The target is a GFA family protein from Alphaproteobacteria, or possibly one domain of it. Its binding site spans a set of strands, the loops around them and a helical stretch near the end of the chain. Facing it is a 66-residue minibinder with three helices. Every structure and outcome here is a computed prediction, and nothing has been measured in an assay.

Target sequence: MSELQLDGGCLCGAVRFECRSKVLNAYKCHCRECQQSSGGGFMGVMWVHDRGFRFVKGEPKFHMSVPSAGRELHRGFCADCGATVIVRNTAAKGLLFIVPSALDDPSVFAPRMEIWTGRAYGWDLIDATTPTFEGQPSDQEMLSFATF

Starting binder: NNKGKILSEEELEEVMQEGLQALKDARAAGASLDELQAIIEAYRDEYEKHADPILVYLTMWLMWSN

Predicted starting complex, target first:
């Protein structure tokens, strides 16, 4: 019951994935890296079990970045059309981060909080009914919005 | 063996704190990222009924404390 079918891919169809997993957490991140990499005011993030995910057509190209904490982030995007589909953190082998714009049905994305709202653009309205955090929530705060 | 055990909220917190300390001790002893991940997997396997909160909690520490 709690598991969802979270299929999707890139804009051009060269990269496709299937995923069956609970959504362990979901939020909008307004940090500068997320703004620049999404091309919008934020990046949506859905935490899923890595074991529930597979590419079924093509594979993304990965861009590696090292945030100030020193952990590698690998953003997976279609080499043909540029659409971002997933993010991996090398410290998080059991988890995978799906970008909801890559889903065939993005209406399943239900953000539970908005983080790094201190970096949000003035034109990018924040939903006042959603819990917000100016920067990175504490580990306990992040855990309080997770579901299992 | 705790694979079938259902923990109270307090017991789960204790297990997560134990796992966190195991990760801190291993990192202080020079464990690689792969070795730290293996510790997380061992806690998930041992406490199967609580694998998801254990995964998320310990992985968050590893993602953000290093």
């Amino acid at each position: 019951m709690s598991e969802l079918q979270l299929d999707g891919g890139c804009l051009c169809g060269a990269v496709r994935f299937e995923c069956r997993s609970k959504v362990l957490n979901a939020y909008k991140c307004h940090c500068r890296e997320c703004q620049q990499s999404s091309g919008g005011g934020f990046m949506g993030v859905m935490w899923v079990h890595d074991r529930g995910f597979r590419f079924v057509k093509g594979e993304p190209k990965f861009h590696m970045s090292v945030p100030s904490a020193g952990r590698e982030l690998h953003r997976g995007f279609c080499a043909d059309c540029g659409a971002t589909v997933i993010v991996r953190n090398t410290a998080a082998k059991g988890l995978l981060f799906i970008v909801p714009s890559a889903l065939d049905d993005p209406s399943v994305f239900a953000p539970r909080m908005e983080i790094w709202t201190g970096r949000a653009y003035g034109w990018d309205l924040i939903d006042a009914t959603t819990p917000t955090f100016e920067g990175q929530p504490s580990d306990q705060e992040m855990l309080s919005f997770a579901t299992f | 063996n705790n694979k079938g055990k259902i923990l109270s909220e307090e017991e789960l917190e204790e297990v997560m704190q134990e796992g966190l300390q195991a990760l801190k001790d291993a990192r202080a002893a020079g464990a690689s990222l792969d070795e730290l991940q293996a510790i997380i997997e061992a806690y998930r396997d041992e406490y199967e009924k609580h694998a998801d909160p254990i995964l998320v909690y310990l992985t968050m520490w590893l993602m953000w404390s290093n």

What happens with Tyr57Val, in the binder's third helix? The tyrosine rests against the target's Leu143. Predicted binding is much weaker, and the variant finds no reliable placement. Valine is also hydrophobic, but it is probably too short to cover the same surface, and its branched shape is less suited to a helix.

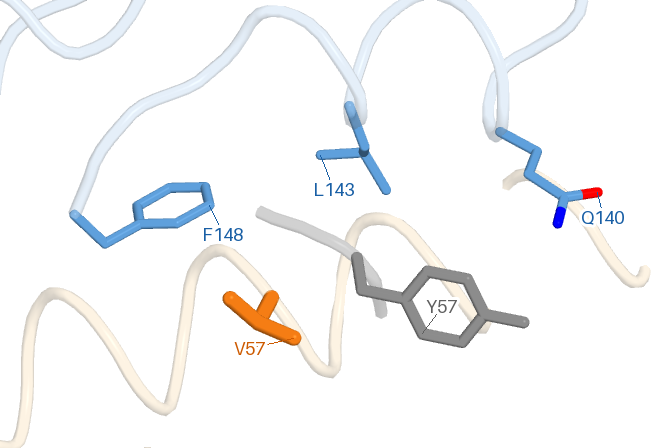
Tyr57Val near the target's Gln140, Leu143 and Phe148, with the old side chain gray, the new one orange and target residues blue. Only one of the repeated predictions is pictured each time, with dashes for its possible hydrogen bonds; the description keeps to bonds found in a majority of the models.

How about Gln37Asn, in the second helix? The glutamine hydrogen-bonds to the backbone of the target's Ala91 and lies against Ala91 and Lys93. The variant ranks lower, and its position on the target is uncertain. Asparagine keeps the amide but is a carbon shorter, which may leave the loop's backbone out of reach.

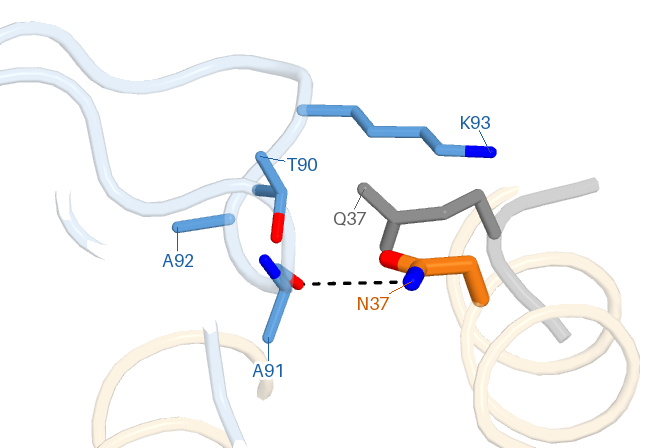
Gln37Asn beside target residues Thr90 to Lys93.

What does Met63Asn do? This third-helix methionine nestles among the target's Trp47, Asn89, Ala91, Ala92 and Phe97. The predicted effect is strongly negative, with no dependable pose. A short polar amide likely cannot fill a largely nonpolar pocket as a long, flexible methionine does.

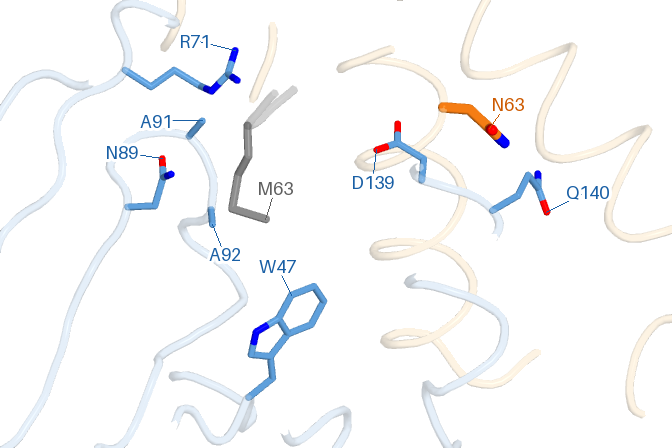
Met63Asn overlaid on the earlier design's pose, near the target's Trp47, Asn89, Ala91 and Ala92.

Does Glu13Lys matter, given that this first-helix glutamate makes no lasting contact with the target? The design ranks higher and becomes the running best. The lysine has no steady partner either, but contacts change elsewhere. The binder's Asp52 gains packing on the target's His49 and a salt bridge to Arg51, and its Tyr57 reaches Phe148. Meanwhile, the binder's Leu33, Asp34 and Gln37 each give up a contact with the target loop from Thr90 to Lys93. Reversing the charge may act indirectly, though the contacts do not explain the gain.

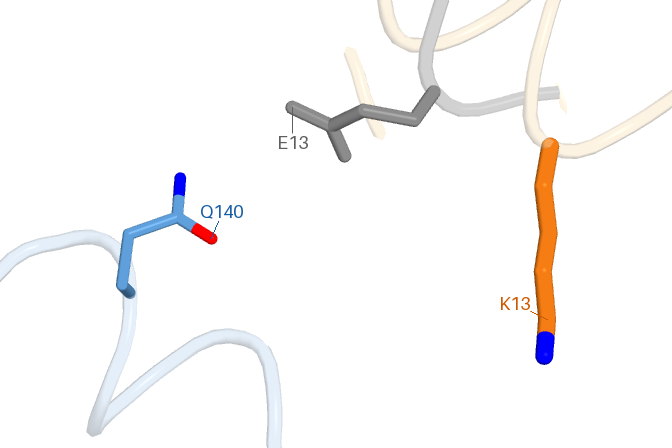
Glu13Lys, shown with the target's Gln140.

With Lys13 carried forward, what comes of Leu62Ser? In the running best, this third-helix leucine only grazes the target's Ala91. The substitution is expected to hurt badly, and no trustworthy pose emerges. So light a contact hardly accounts for that, and the leucine may instead support the binder's own helix or its packing.

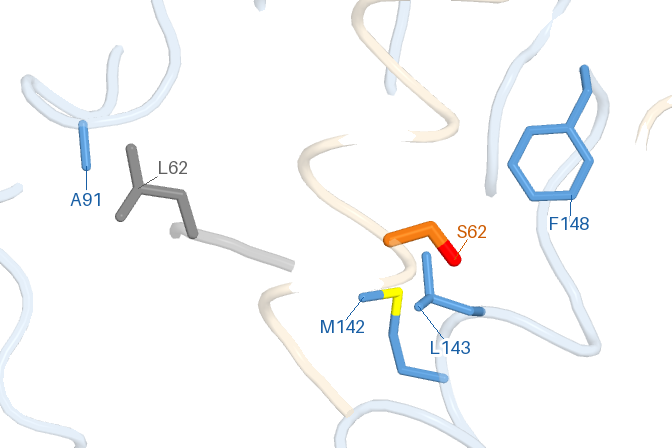
Leu62Ser placed on the earlier design's pose, with the target's Ala91, Met142, Leu143 and Phe148.

Where does Gln37Ile lead? The glutamine now hydrogen-bonds to the target's Thr90 backbone and to Lys93, against which it also packs. Predicted binding is weaker than for the running best. Isoleucine keeps the packing on Lys93 but cannot form those hydrogen bonds, and the binder's Leu55 loses touch with the target's Gly94. Together with the asparagine round, this suggests that the position needs both reach and a polar tip.

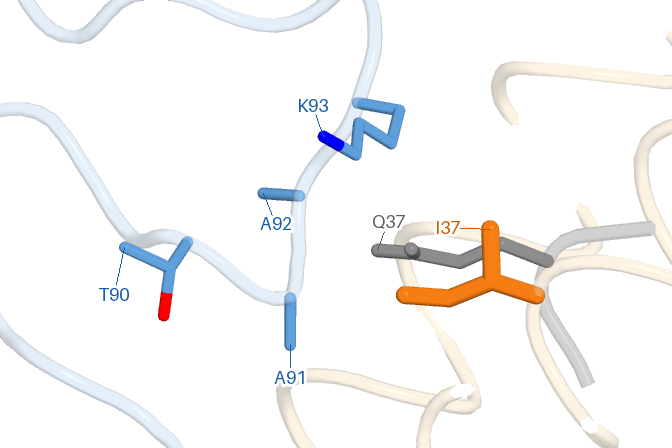
Gln37Ile next to the target's Thr90, Ala91, Ala92 and Lys93.

What of Trp64Asn, at the end of the third helix? The tryptophan spreads across the target's Tyr27, Trp47, Met113, Ile115, Gln136, Pro137, Asp139 and Met142, with backbone-mediated hydrogen bonds to Gln136 and Pro137. The substitution is predicted to weaken binding. Asparagine hydrogen-bonds to Gln136, Asp139 and the Pro137 backbone, but packs only on Gln136 and Met142. The binder's Leu55 gains contact with the target's Leu95, while its Met60 loses Leu24 and Ala146. Polar contacts apparently do not make up for the surface that the large ring covers.

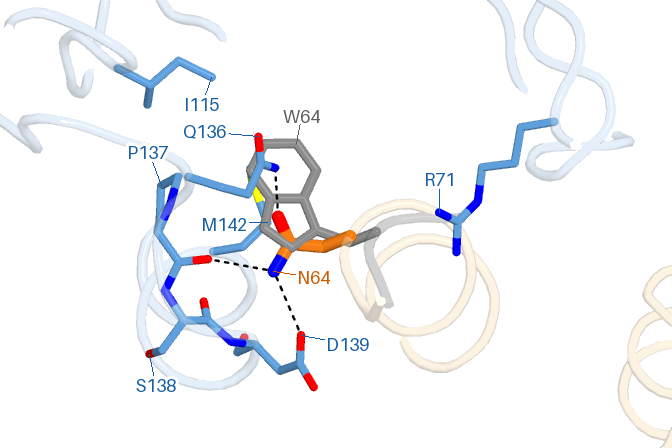
Trp64Asn among the target's Ile115, Gln136, Pro137, Asp139 and Met142.

How does Asp52Ser fare? Near the start of the third helix, the aspartate touches the target's His49 and forms a salt bridge with Arg51. This variant ranks far lower and has no well-defined placement. Serine remains polar but carries no charge, so losing the attraction to this basic patch is a plausible cause.

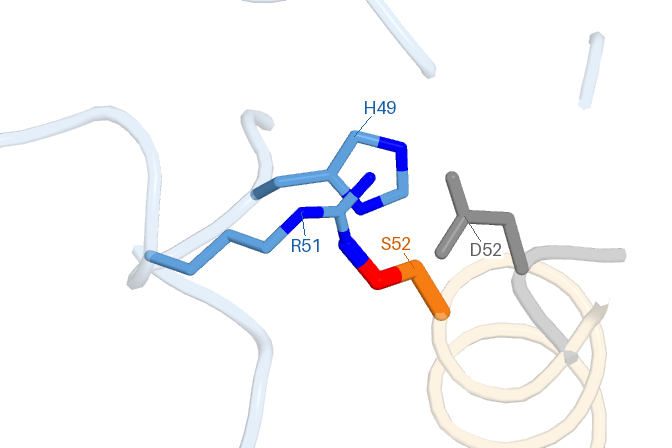
Asp52Ser with the target's His49 and Arg51.

And Pro53Leu, one residue along? The proline sits against the target's Phe148. Predicted binding is far weaker, and the pose is unreliable. Leucine might be expected to suit an aromatic neighbor, but its extra bulk probably crowds the place where this end of the helix meets the target.

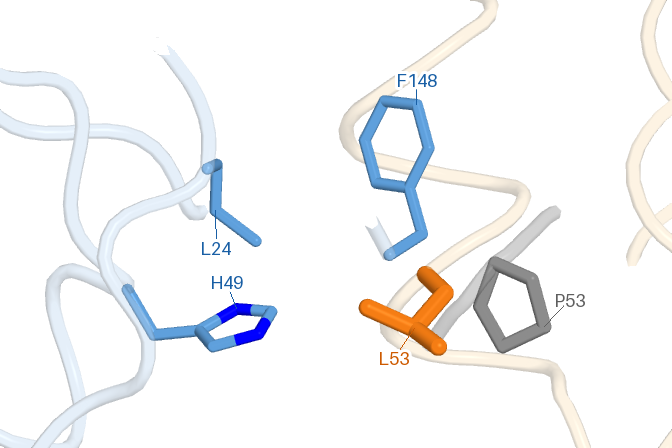
Pro53Leu near the target's Leu24, His49 and Phe148.

What does Gln37Asp bring? The glutamine, as before, bonds to the target's Thr90 backbone and Lys93. The predicted effect is negative. Aspartate touches Lys93 without forming a salt bridge, the hydrogen bonds disappear, and the binder's Leu55 again leaves the target's Gly94. Like asparagine, it is probably too short, and an opposite charge nearby does not guarantee a pairing.

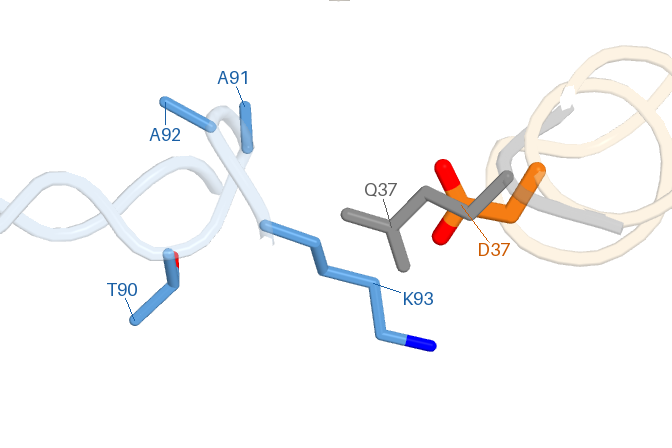
Gln37Asp alongside the target loop from Thr90 to Lys93.

How does Tyr57Arg compare with the running best, where the tyrosine lies on the target's Leu143 and Phe148? It ranks much lower, with no convincing arrangement on the target. Arginine has the length that valine lacks, but brings a charge to nonpolar neighbors. Both rounds fit the idea that a broad, uncharged ring suits this surface.

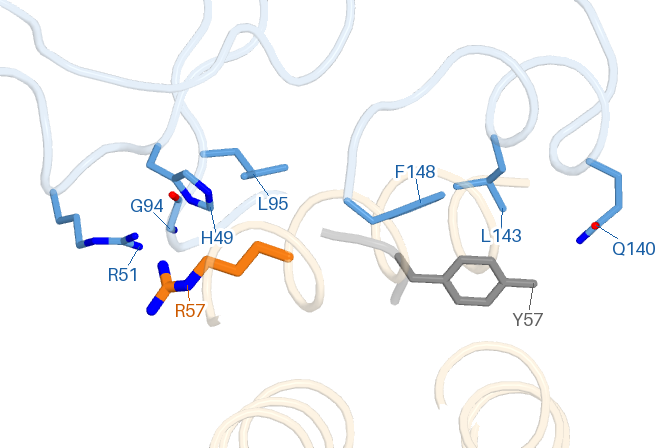
Tyr57Arg superimposed on the earlier design's pose, with target residues including Gln140, Leu143 and Phe148.

What follows from Thr59Phe, midway along the third helix? The threonine contacts the target's Ala92 and Leu95. The substitution is predicted to weaken binding sharply, leaving the pose in doubt. The helix seems to lie close to the target here, with too little space for a phenyl ring.

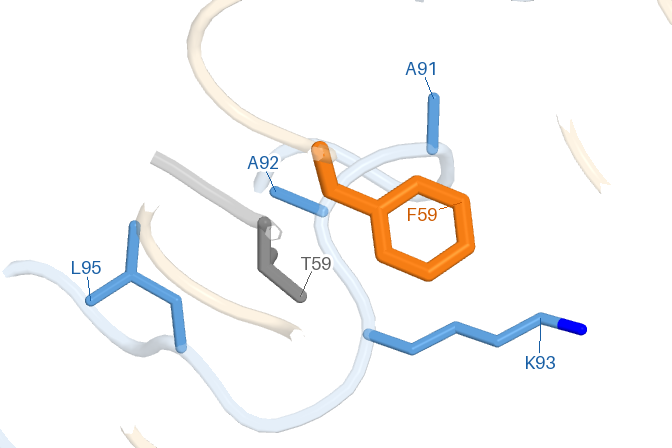
Thr59Phe beside the target's Ala91, Ala92, Lys93 and Leu95.

What about Leu62Asp, at the leucine that just brushes the target's Ala91? The predicted effect is heavily negative, and the binder cannot be placed with any certainty. Again the direct contact explains little. Serine and aspartate are both less hydrophobic than leucine and poorer helix formers, so either could unsettle this part of the binder.

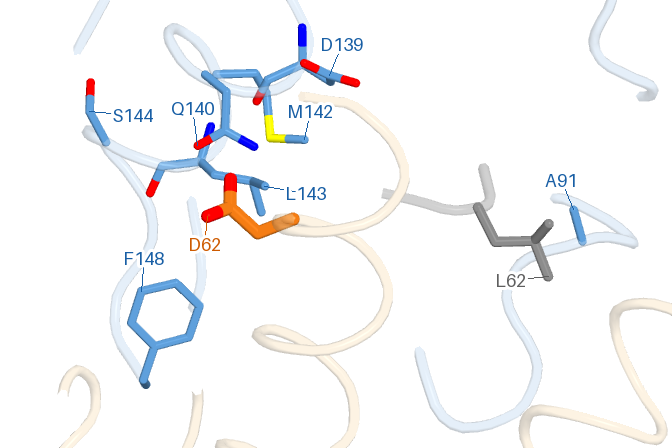
Leu62Asp set on the earlier design's pose, with target residues including Ala91, Asp139, Met142 and Leu143.

What is the effect of Leu20Tyr, in the first helix? The leucine makes only glancing contact with the target's Gln140. The design ranks far below the running best and yields no credible pose. That faint contact offers no clear explanation, although a larger ring could disturb how the binder's helices fit together or approach the target.

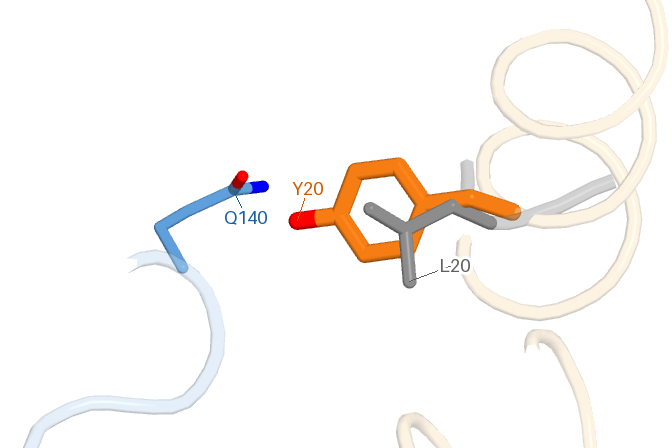
Leu20Tyr, shown with the target's Gln140.

Where does Pro53Ala land, replacing the proline that rests on the target's Phe148? Predicted binding is much stronger, and this becomes the running best. Alanine itself only skims the target's Ala146, but the whole binder shifts. In the first helix, Met16 now packs on the target's Leu143 and Ala146, and Gln17 hydrogen-bonds to Gln140. The binder's Asp52 gives up its packing on His49 and its bridge to Arg51, and Leu55 leaves Gly94. A small, helix-friendly residue probably lets the binder settle in a way that neither proline nor bulky leucine allows.

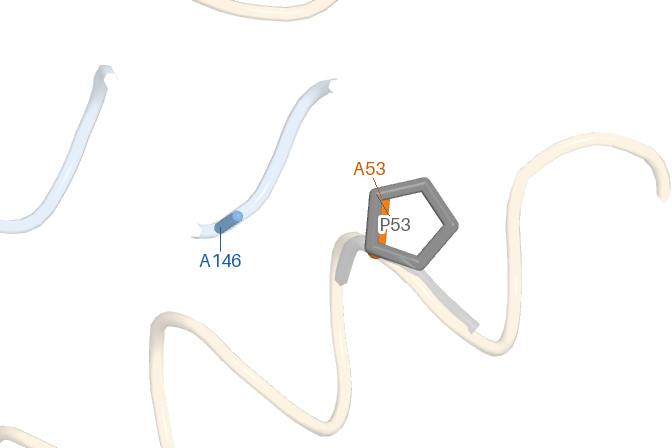
Pro53Ala near the target's Ala146, with the old binder laid onto the new pose.

With Lys13 and Ala53 both in place, what does Leu33Asp do? This second-helix leucine lies on the target's Thr90 and Ala91. The substitution is expected to hurt considerably. Aspartate forms a salt bridge with the target's Arg71, but the leucine's packing is gone. The binder's Met16 and Val56 also lose the target's Ala146, and its Gln17 loses the bond to Gln140. The new charge pair may draw the binder away from a better overall fit.

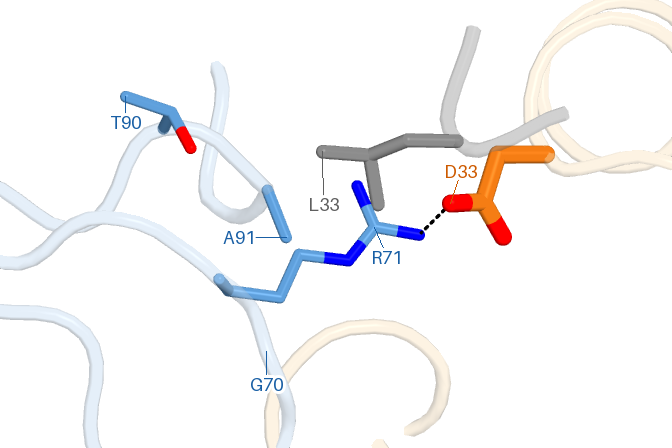
Leu33Asp with the target's Gly70, Arg71, Thr90 and Ala91.

The best design overall is Glu13Lys/Pro53Ala, which ranks far above the start and has a confidently predicted interface.

Its sequence: NNKGKILSEEELKEVMQEGLQALKDARAAGASLDELQAIIEAYRDEYEKHADAILVYLTMWLMWSN

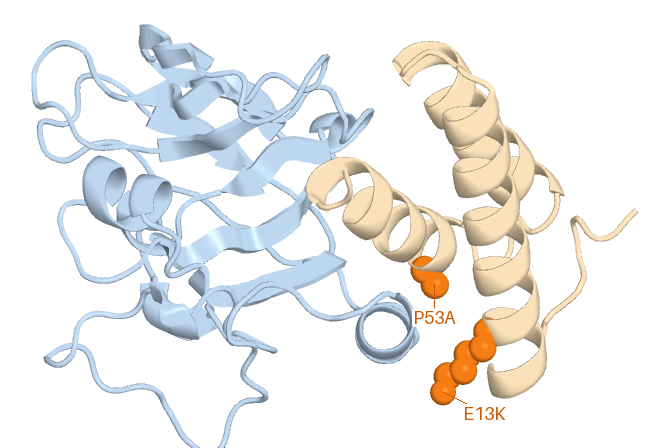
The whole final complex, with the target pale blue, the binder pale orange and the side chains that differ from the start as orange spheres.

So what does this target want? The predictions favor an interface carried by the binder's third helix: a long nonpolar Met63 in the pocket by the target's Trp47 and Phe97, a large aromatic Trp64 over Tyr27, Met113 and Ile115, and the ring of Tyr57 on Met142, Leu143 and Ala146. They favor a small residue at binder position 53, a compact one at 59 and leucine at 62. Position 52 appears to need its acid, which in the final model pairs with the target's Lys22.

On the flanks, the predictions favor the binder's Leu33 for packing on the target's Thr90 and Ala91, and Gln37 for reaching that loop's backbone. In the first helix they favor Leu20 and Lys13, which in the final pose joins Met16 and Gln17 against the target's Leu143. They argue against bulk at binder positions 20, 53 and 59, against shortening the side chain at 37, and against trading nonpolar packing for polar groups, even when a new hydrogen bond or salt bridge appears.